# Side-chain swaps in a minibinder against an RloB domain

The starting design was a helical minibinder of 75 residues, modelled against an RloB domain-containing protein from Pseudomonadota. All structures and outcomes here were computed, and no affinity was measured.

Target: MAPRHPNRPQYRTLLLVGEGETEQAFLQHVKALYVQRGSGLRVTVRCAHGKGAGHVVDYAIRQRIHQFDQVAALLDTDAGWTAAVQKRAREKHIQVLKSEPCFEAMLLRAIGQYAGGPAKELKTRLAPLVHGDALNSLHYATHFGVDALQAGRMIESTLDDLLRLLVA

Starting design: MSSASRESRRFLLRLVKFLIKFAKRRGAGSRDLKKLIKFLESNSGNASKILSELLRFFRRNPRYKREFRREMRSQ

Predicted structure:
């Protein structure tokens, strides 16, 4: 086999931050579907492990010391999304991906499911759609595949914005 | 083709039917909208092609994108 002279593409780095494990798993899932090897885009997904939009934004700000080219935070508008948090995100160049009122509602609407009612009911309704055969495992592939995401981004602007970040 | 993939296709088809009605209700107002209606009616069996064209149309027409999303949420 002839030796190869690898062409080293210039990598652009993106950090995606989610609030909890459910959001982190979704971000990993869409990364796996949309980010191609050799595309010149390297995506890192992290979990803030804390409640509220302020915590997610502050975690994302702390991560900038790791020199990501772009940082985006997925957060809910029904918990701690304030003008002060928004100002902090803008000043620190954190792209905000807002789920209105929350992540579960956004995903349910994206696949054409009922997304009304309180947060507890939304979590209960989403759970069977995102759990796989293994106990307590999160699995988005069954109901949130490429076809579903491409249709859902037509009606959910935050999903469209997220998926646009994953294209180099 | 998986059952979840068939569910996604059925949802896309419902979305397209709603879009056609949305567009026809506004059909005299825009050349882009008239072209979209013609395209959707001619290509109803090709989900991938429809989706690509819808994304292009909404990028060119952010006002219609917002109106469509508002009406979809009211369903």
């Amino acid at each position: 086999m002839a030796p190869r002279h690898p062409n080293r593409p210039q990598y652009r780095t993106l950090l995606l931050v989610g609030e909890g494990e459910t959001e982190q798993a979704f971000l990993q899932h869409v990364k796996a579907l949309y980010v191609q090897r050799g595309s010149g885009l390297r995506v890192t997904v992290r979990c803030a492990h804390g409640k509220g939009a302020g915590h997610v934004v502050d975690y994302a700000i702390r991560q900038r010391i790791h020199q990501f080219d772009q940082v985006a935070a997925l957060l809910d508008t029904d918990a701690g999304w304030t003008a002060a948090v928004q100002k902090r995100a803008r000043e620190k160049h954190i792209q905000v991906l807002k789920s209105e009122p929350c992540f579960e509602a956004m995903l349910l609407r994206a696949i054409g499911q009922y997304a009304g009612g309180p947060a507890k009911e939304l979590k209960t309704r989403l759970a069977p759609l995102v759990h796989g055969d293994a106990l307590n495992s999160l699995h988005y592939a069954t109901h949130f595949g490429v076809d579903a995401l491409q249709a859902g981004r037509m009606i959910e602007s935050t999903l469209d914005d997220l998926l646009r970040l994953l294209v180099a | 083709m998986s059952s979840a993939s068939r569910e996604s296709r059925r949802f896309l088809l419902r979305l397209v039917k709603f879009l056609i009605k949305f567009a026809k209700r506004r059909g005299a107002g825009s050349r882009d909208l008239k072209k979209l209606i013609k395209f959707l009616e001619s290509n109803s069996g090709n989900a991938s092609k429809i989706l690509s064209e819808l994304l292009r149309f909404f990028r060119r027409n952010p006002r219609y994108k917002r109106e469509f999303r508002r009406e979809m949420r009211s369903q």

Residues numbered 100 and above belong to the target, and the others named here to the binder. On binder helix 1, F11 lay against A110, I111, G112 and I155. On helix 3, L51, L54, L55 and F58 gathered around M154, while helix 4 reached I155 and the acidic E156 and D160. Each variant was compared with the parent sequence, the best design up to that point.

## Helix 4 and the surrounding positions

The first variant combined A4H and M72L, where A4 had rested on T142 and M72 on I155. With these swaps, the binder's predicted hold on the target loosened. No reliable placement emerged, so neither swap could be singled out.

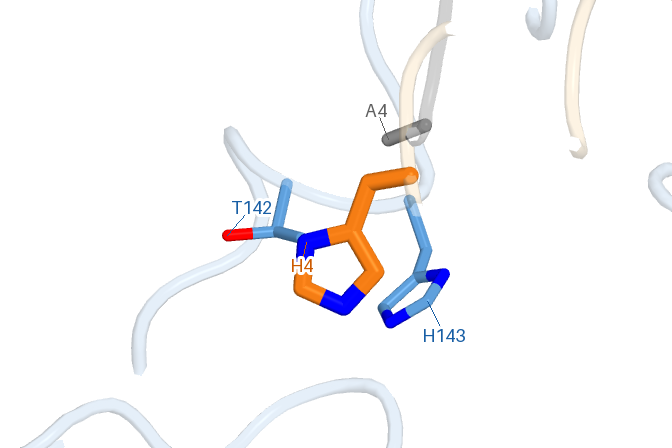
A4H laid onto the parent's pose near T142 and H143, with the old side chain gray, the new one orange and target residues blue. Here and below, any dashes link polar atoms that lie close in one sampled model; the description keeps to bonds found in a majority of the models.

L51M and R69A came next. L51 had touched Q150, A151 and M154, while R69 had hydrogen-bonded to the backbone of R153 and M154 and lain along M154, I155 and S157. Carrying both swaps, the binder was expected to attach about as firmly. M51 kept the leucine's partners, and A69 reached only I155. F68 also settled against I155, perhaps offsetting the lost bonds.

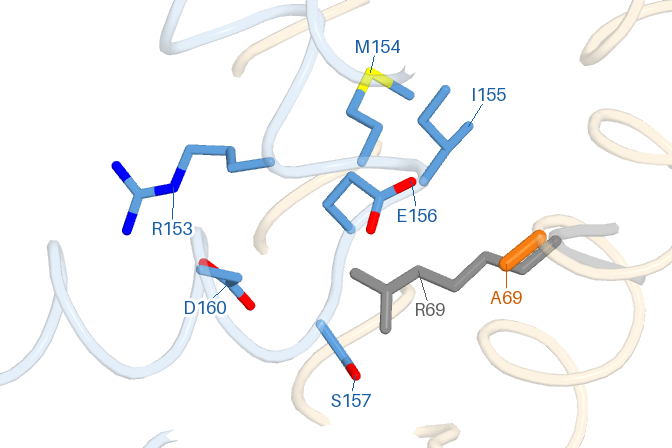
R69A beside target residues R153 to S157 and D160.

F68Y added a hydroxyl to a ring that had only grazed M154 and I155. Predicted engagement of the target waned, and the complex could not be modelled with confidence. A polar group may have been unwelcome beside these nonpolar side chains.

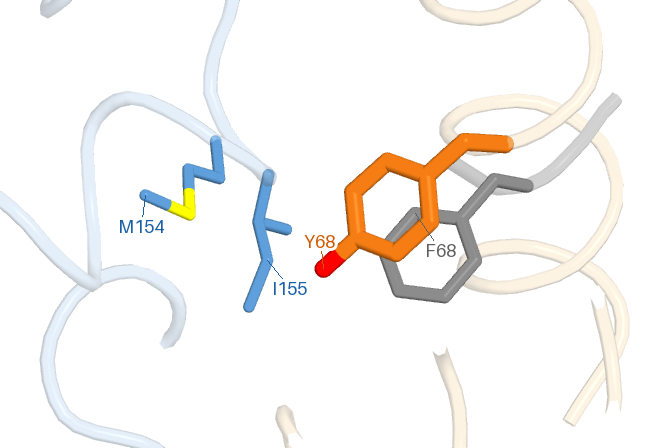
F68Y next to M154 and I155.

F68Y was then paired with K65L, replacing a lysine that had formed a salt bridge with D160. As a result, predicted affinity was lost, again without a dependable pose. Since F68Y had done this alone, the variant said little about K65.

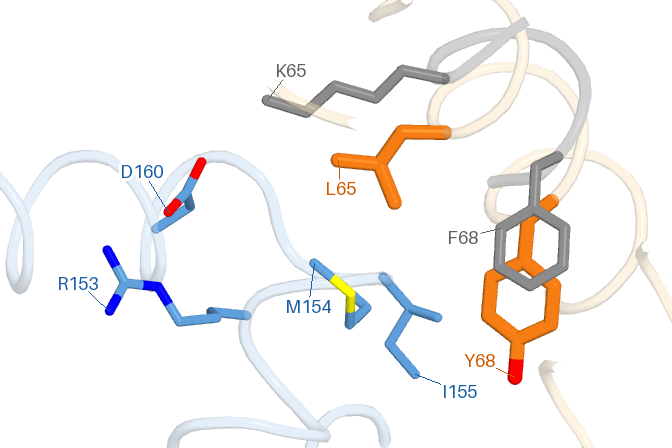
F68Y and K65L laid onto the parent's pose, near R153, M154, I155 and D160.

K34R changed a helix 2 residue with no lasting target contact. Introduced into the binder, it left predicted affinity roughly conserved. The arginine also stayed clear of the target, and the salt bridge from R73 to E156 disappeared at no evident cost.

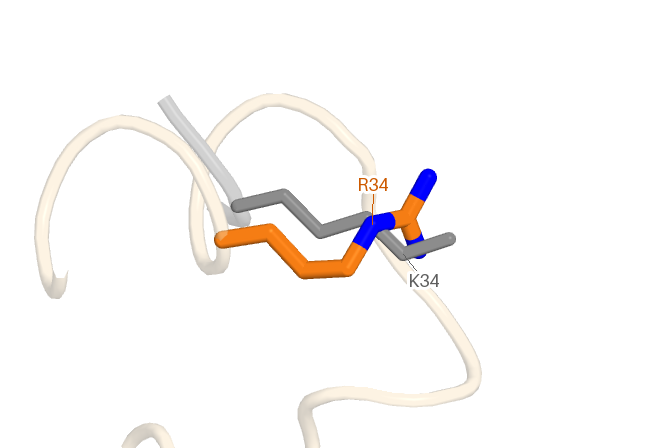
K34R, with no target residue close enough to draw.

S30P altered another helix 2 position away from the interface, while K65A removed the lysine paired with D160. This form was predicted to grip the target less tightly. Its placement was uncertain, and either proline's disruption of the helix or the missing charge could have been responsible.

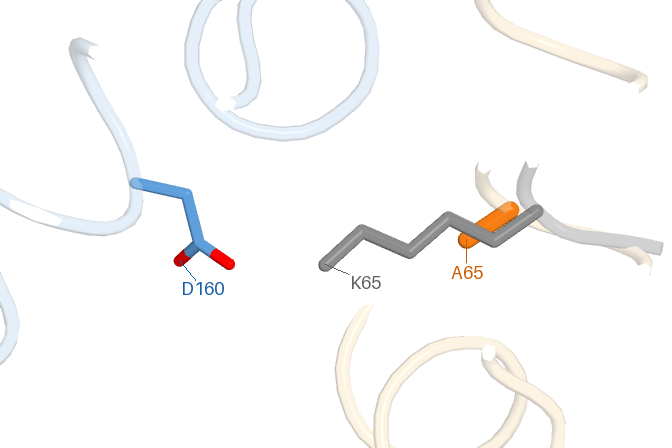
K65A near D160.

A4T and F68D replaced the alanine on T142 and the ring skimming M154 and I155. With this pair, the modelled hold loosened, leaving no trustworthy pose. A charge beside nonpolar residues was a plausible cause, although A4T was not tested separately.

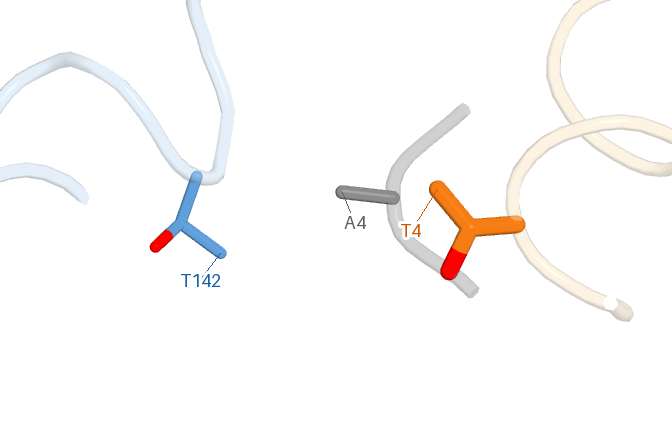
A4T laid onto the parent's pose beside T142.

M72V shortened a side chain that had leaned on I155. Carrying it, the binder was expected to attach with about equal firmness. V72 drew away from the target, but L15 met I155 and R69 gained a hydrogen bond to its backbone, possibly compensating.

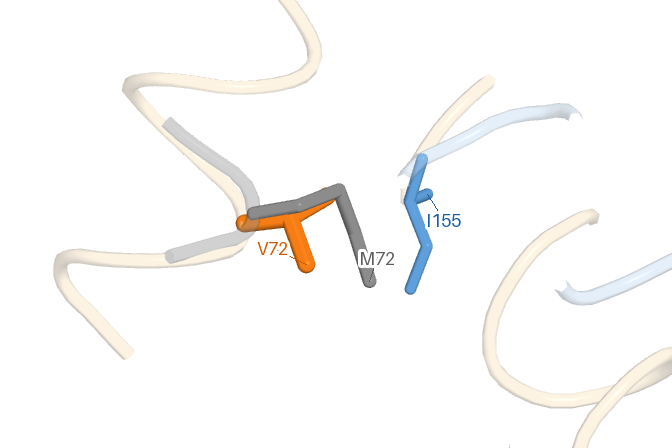
M72V near I155.

S5Q, at a position without regular target contact, accompanied F68I at the edge of M154 and I155. Computed engagement waned, and the binder's position was unresolved. Isoleucine is nonpolar, so polarity alone could not explain every result at position 68. The phenylalanine's shape may have mattered, perhaps within the binder's own fold, though S5Q clouded that inference.

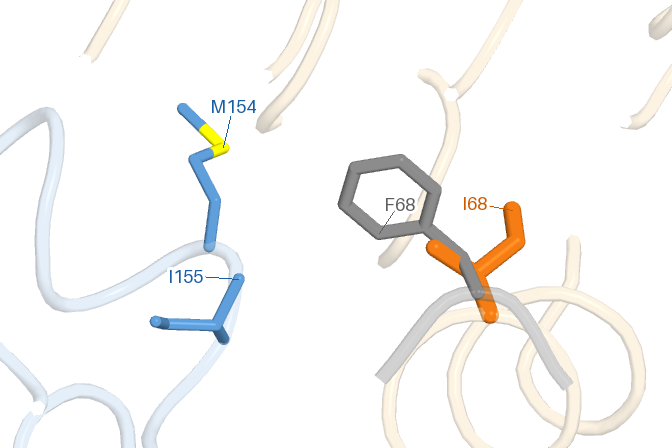
F68I beside M154 and I155.

L12M and K38R changed residues that had both stood clear of the target. As a result, predicted affinity was neither appreciably gained nor lost. M12 reached A151 and R59 came against R164, while R38 remained uninvolved. None of the swaps so far was carried forward.

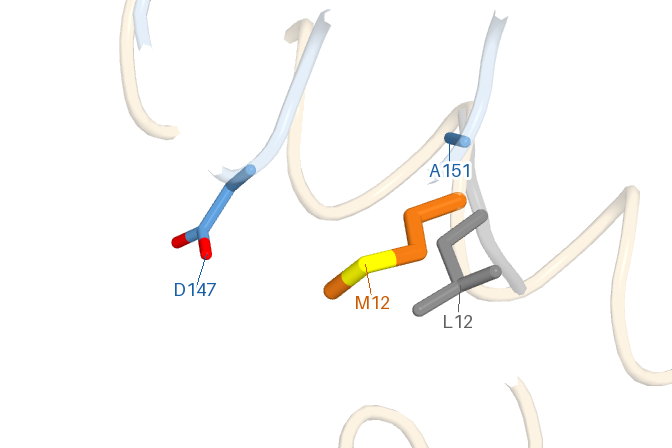
L12M with D147 and A151.

## Helices 3 and 4 along target residues D147 to R164

A47V enlarged a residue that had not engaged the target, and R59E reversed a positive charge lying close to R153 and R164. Introduced together, they gave a greatly improved predicted affinity, and the variant became the parent sequence. E59 formed a salt bridge with R164, while V47 brushed D147. Turning repulsion into attraction was the likeliest explanation, although the swaps were not separated.

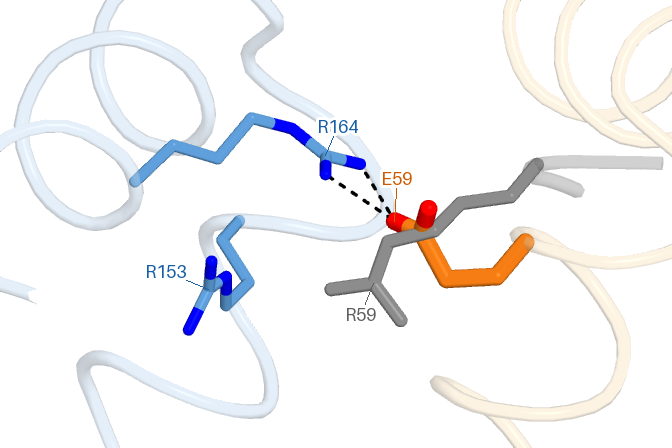
R59E facing R153 and R164.

Y64L, at a position off the interface, was combined with M72V at the I155 contact. This form was predicted to grip more tightly, and both swaps were carried forward. V72 touched I155, L64 stayed off the target, and L15 lost contact with A151. These contacts did not explain the gain. M72V alone had been neutral in the earlier parent, suggesting a role for Y64L or the changed surroundings.

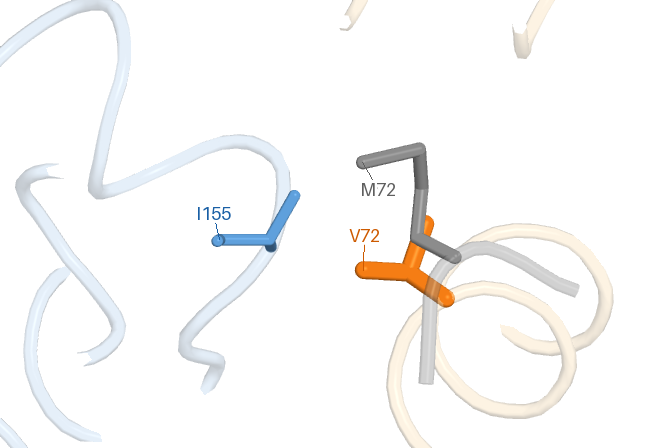
M72V alongside I155.

E59W and R69V followed. E59 had paired with R164 despite lying near the like-charged D160. R69, besides its backbone hydrogen bonds and side-chain contacts, now formed a salt bridge with D160. With these swaps, the predicted hold loosened sharply. W59 found no stable partner and V69 touched only I155. Losing the charge pairs probably outweighed the return of the bridge between R73 and E156.

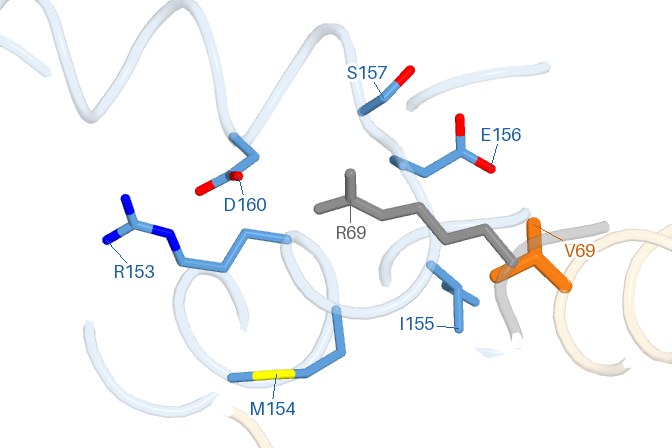
R69V beside R153 to S157 and D160.

L51M and R69N replaced the leucine on D147, Q150 and A151 and the same arginine. Carrying them, the binder was expected to attach far less firmly. M51 shifted to Q150 and M154, and N69 kept only I155. L51M with R69A had been tolerated earlier, so R69 may have become more important in this parent, where it reached D160.

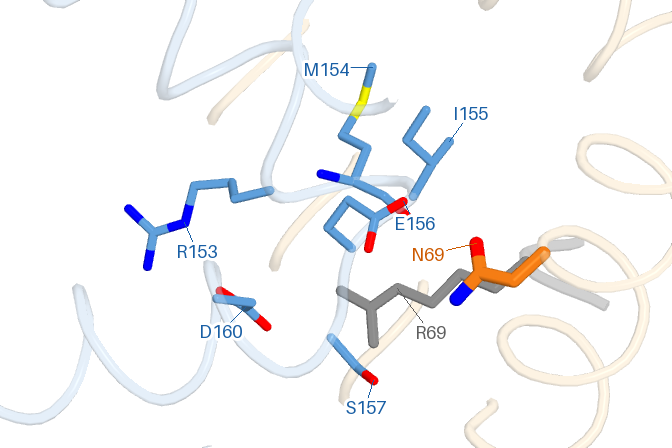
R69N with R153 to S157 and D160.

V47I lengthened the valine resting on D147, while R69Y put a ring in place of the arginine anchored to the target backbone and D160. Predicted engagement waned markedly. I47 left D147. Y69 hydrogen-bonded to the R153 backbone and lay along M154 to S157, but lacked the D160 salt bridge. Covering the surface apparently did not replace the charge, though V47I may have shared the cost.

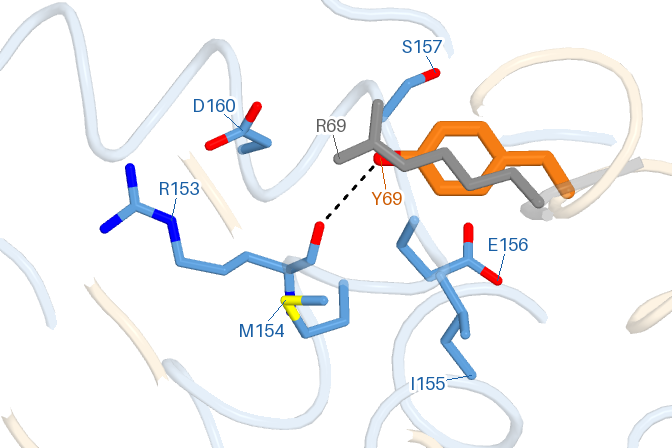
R69Y along R153 to S157, with D160.

## The M154 patch and helix 1

F58M exchanged the aromatic ring on M154 for a flexible thioether chain. As a result of this single swap, much predicted affinity was gained, and the variant became the parent sequence. M58 still touched M154, while K65 lost its bridge to D160 and R69 its side-chain contact with M154. The contacts alone did not explain the gain, but methionine may have fitted around M154 more easily than a rigid ring.

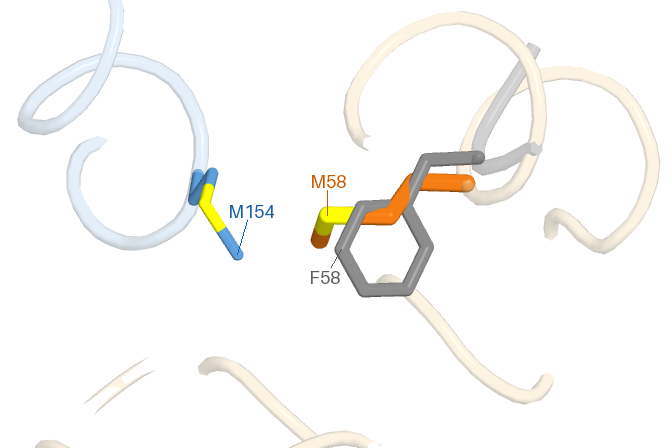
F58M against M154.

S5E placed an acid where serine had made no consistent contact, and S48V replaced a serine just within reach of D147. Introduced together, they severely compromised predicted affinity. E5 grazed D147, and V48 stood clear. R9 gained a salt bridge with D147, but V47 and L51 lost that residue, and L51 also left A151. An acid approaching D147 may have disturbed the seating of helix 3, though S48V could also have done so.

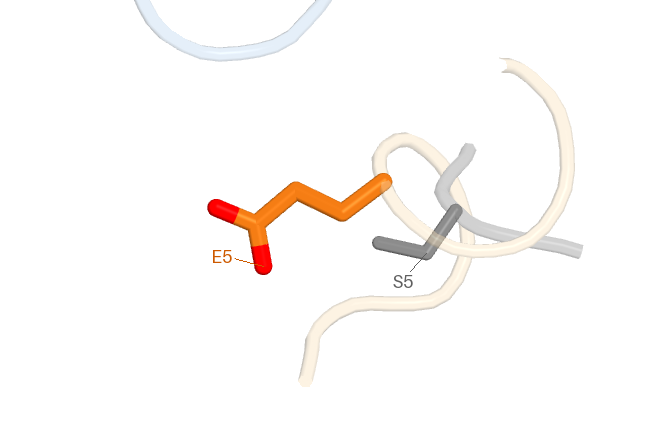
S5E, with no target residue close enough to draw.

L12M changed a leucine in faint contact with A151, and M58F returned the ring to the M154 contact. This form was predicted to grip far less tightly. M12 lost the target and V47 left D147, although K65 regained D160 and R69 regained M154. Since L12M had been tolerated earlier and F58M had helped alone, the ring was the likelier cause.

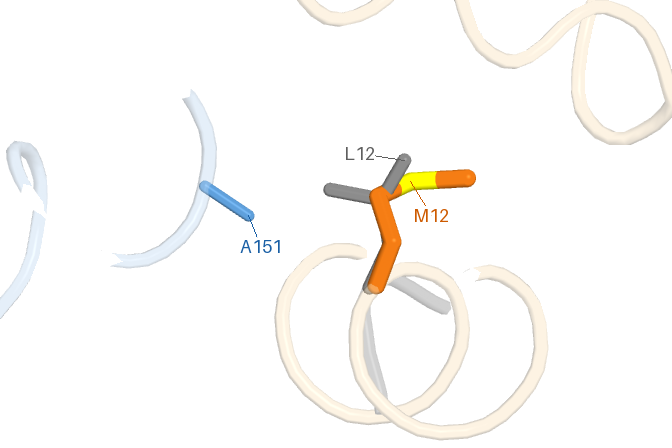
L12M near A151.

## The interface as a whole

The best design carried A47V, F58M, R59E, Y64L and M72V. Its interface was modelled with confidence, and its predicted binding far exceeded that of the start.

Final design: MSSASRESRRFLLRLVKFLIKFAKRRGAGSRDLKKLIKFLESNSGNVSKILSELLRFMERNPRLKREFRREVRSQ

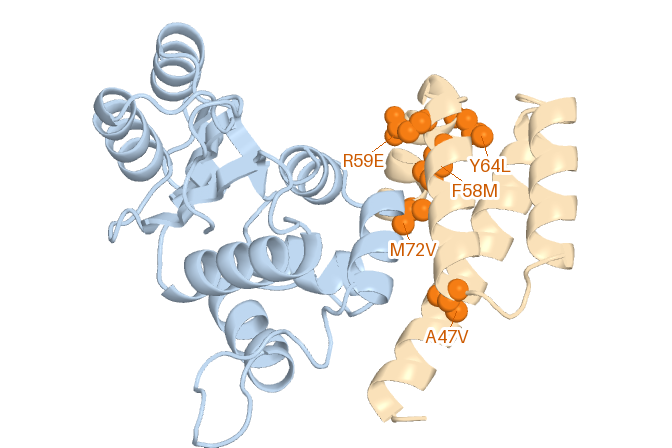
The final complex, with the target pale blue, the binder pale orange and the changed side chains as orange spheres.

The predictions favored a nonpolar cover over target M154 and I155, supplied by F11, L15, L54, L55, M58 and V72, with V47 and L51 extending it toward D147. Methionine at position 58 was the clearest individual preference. At the rim, they favored complementary charges: glutamate at 59 facing R164, and arginine at 69 pairing with D160 and bonding to the backbone of R153 and M154. The bridge from K65 to D160 appeared dispensable.

The predictions argued against phenylalanine at 58 and against replacing F68, despite its slight contact. On the evidence of paired swaps, they also discouraged a positive charge at 59, removing R69 once it reached D160, and adding an acid near D147.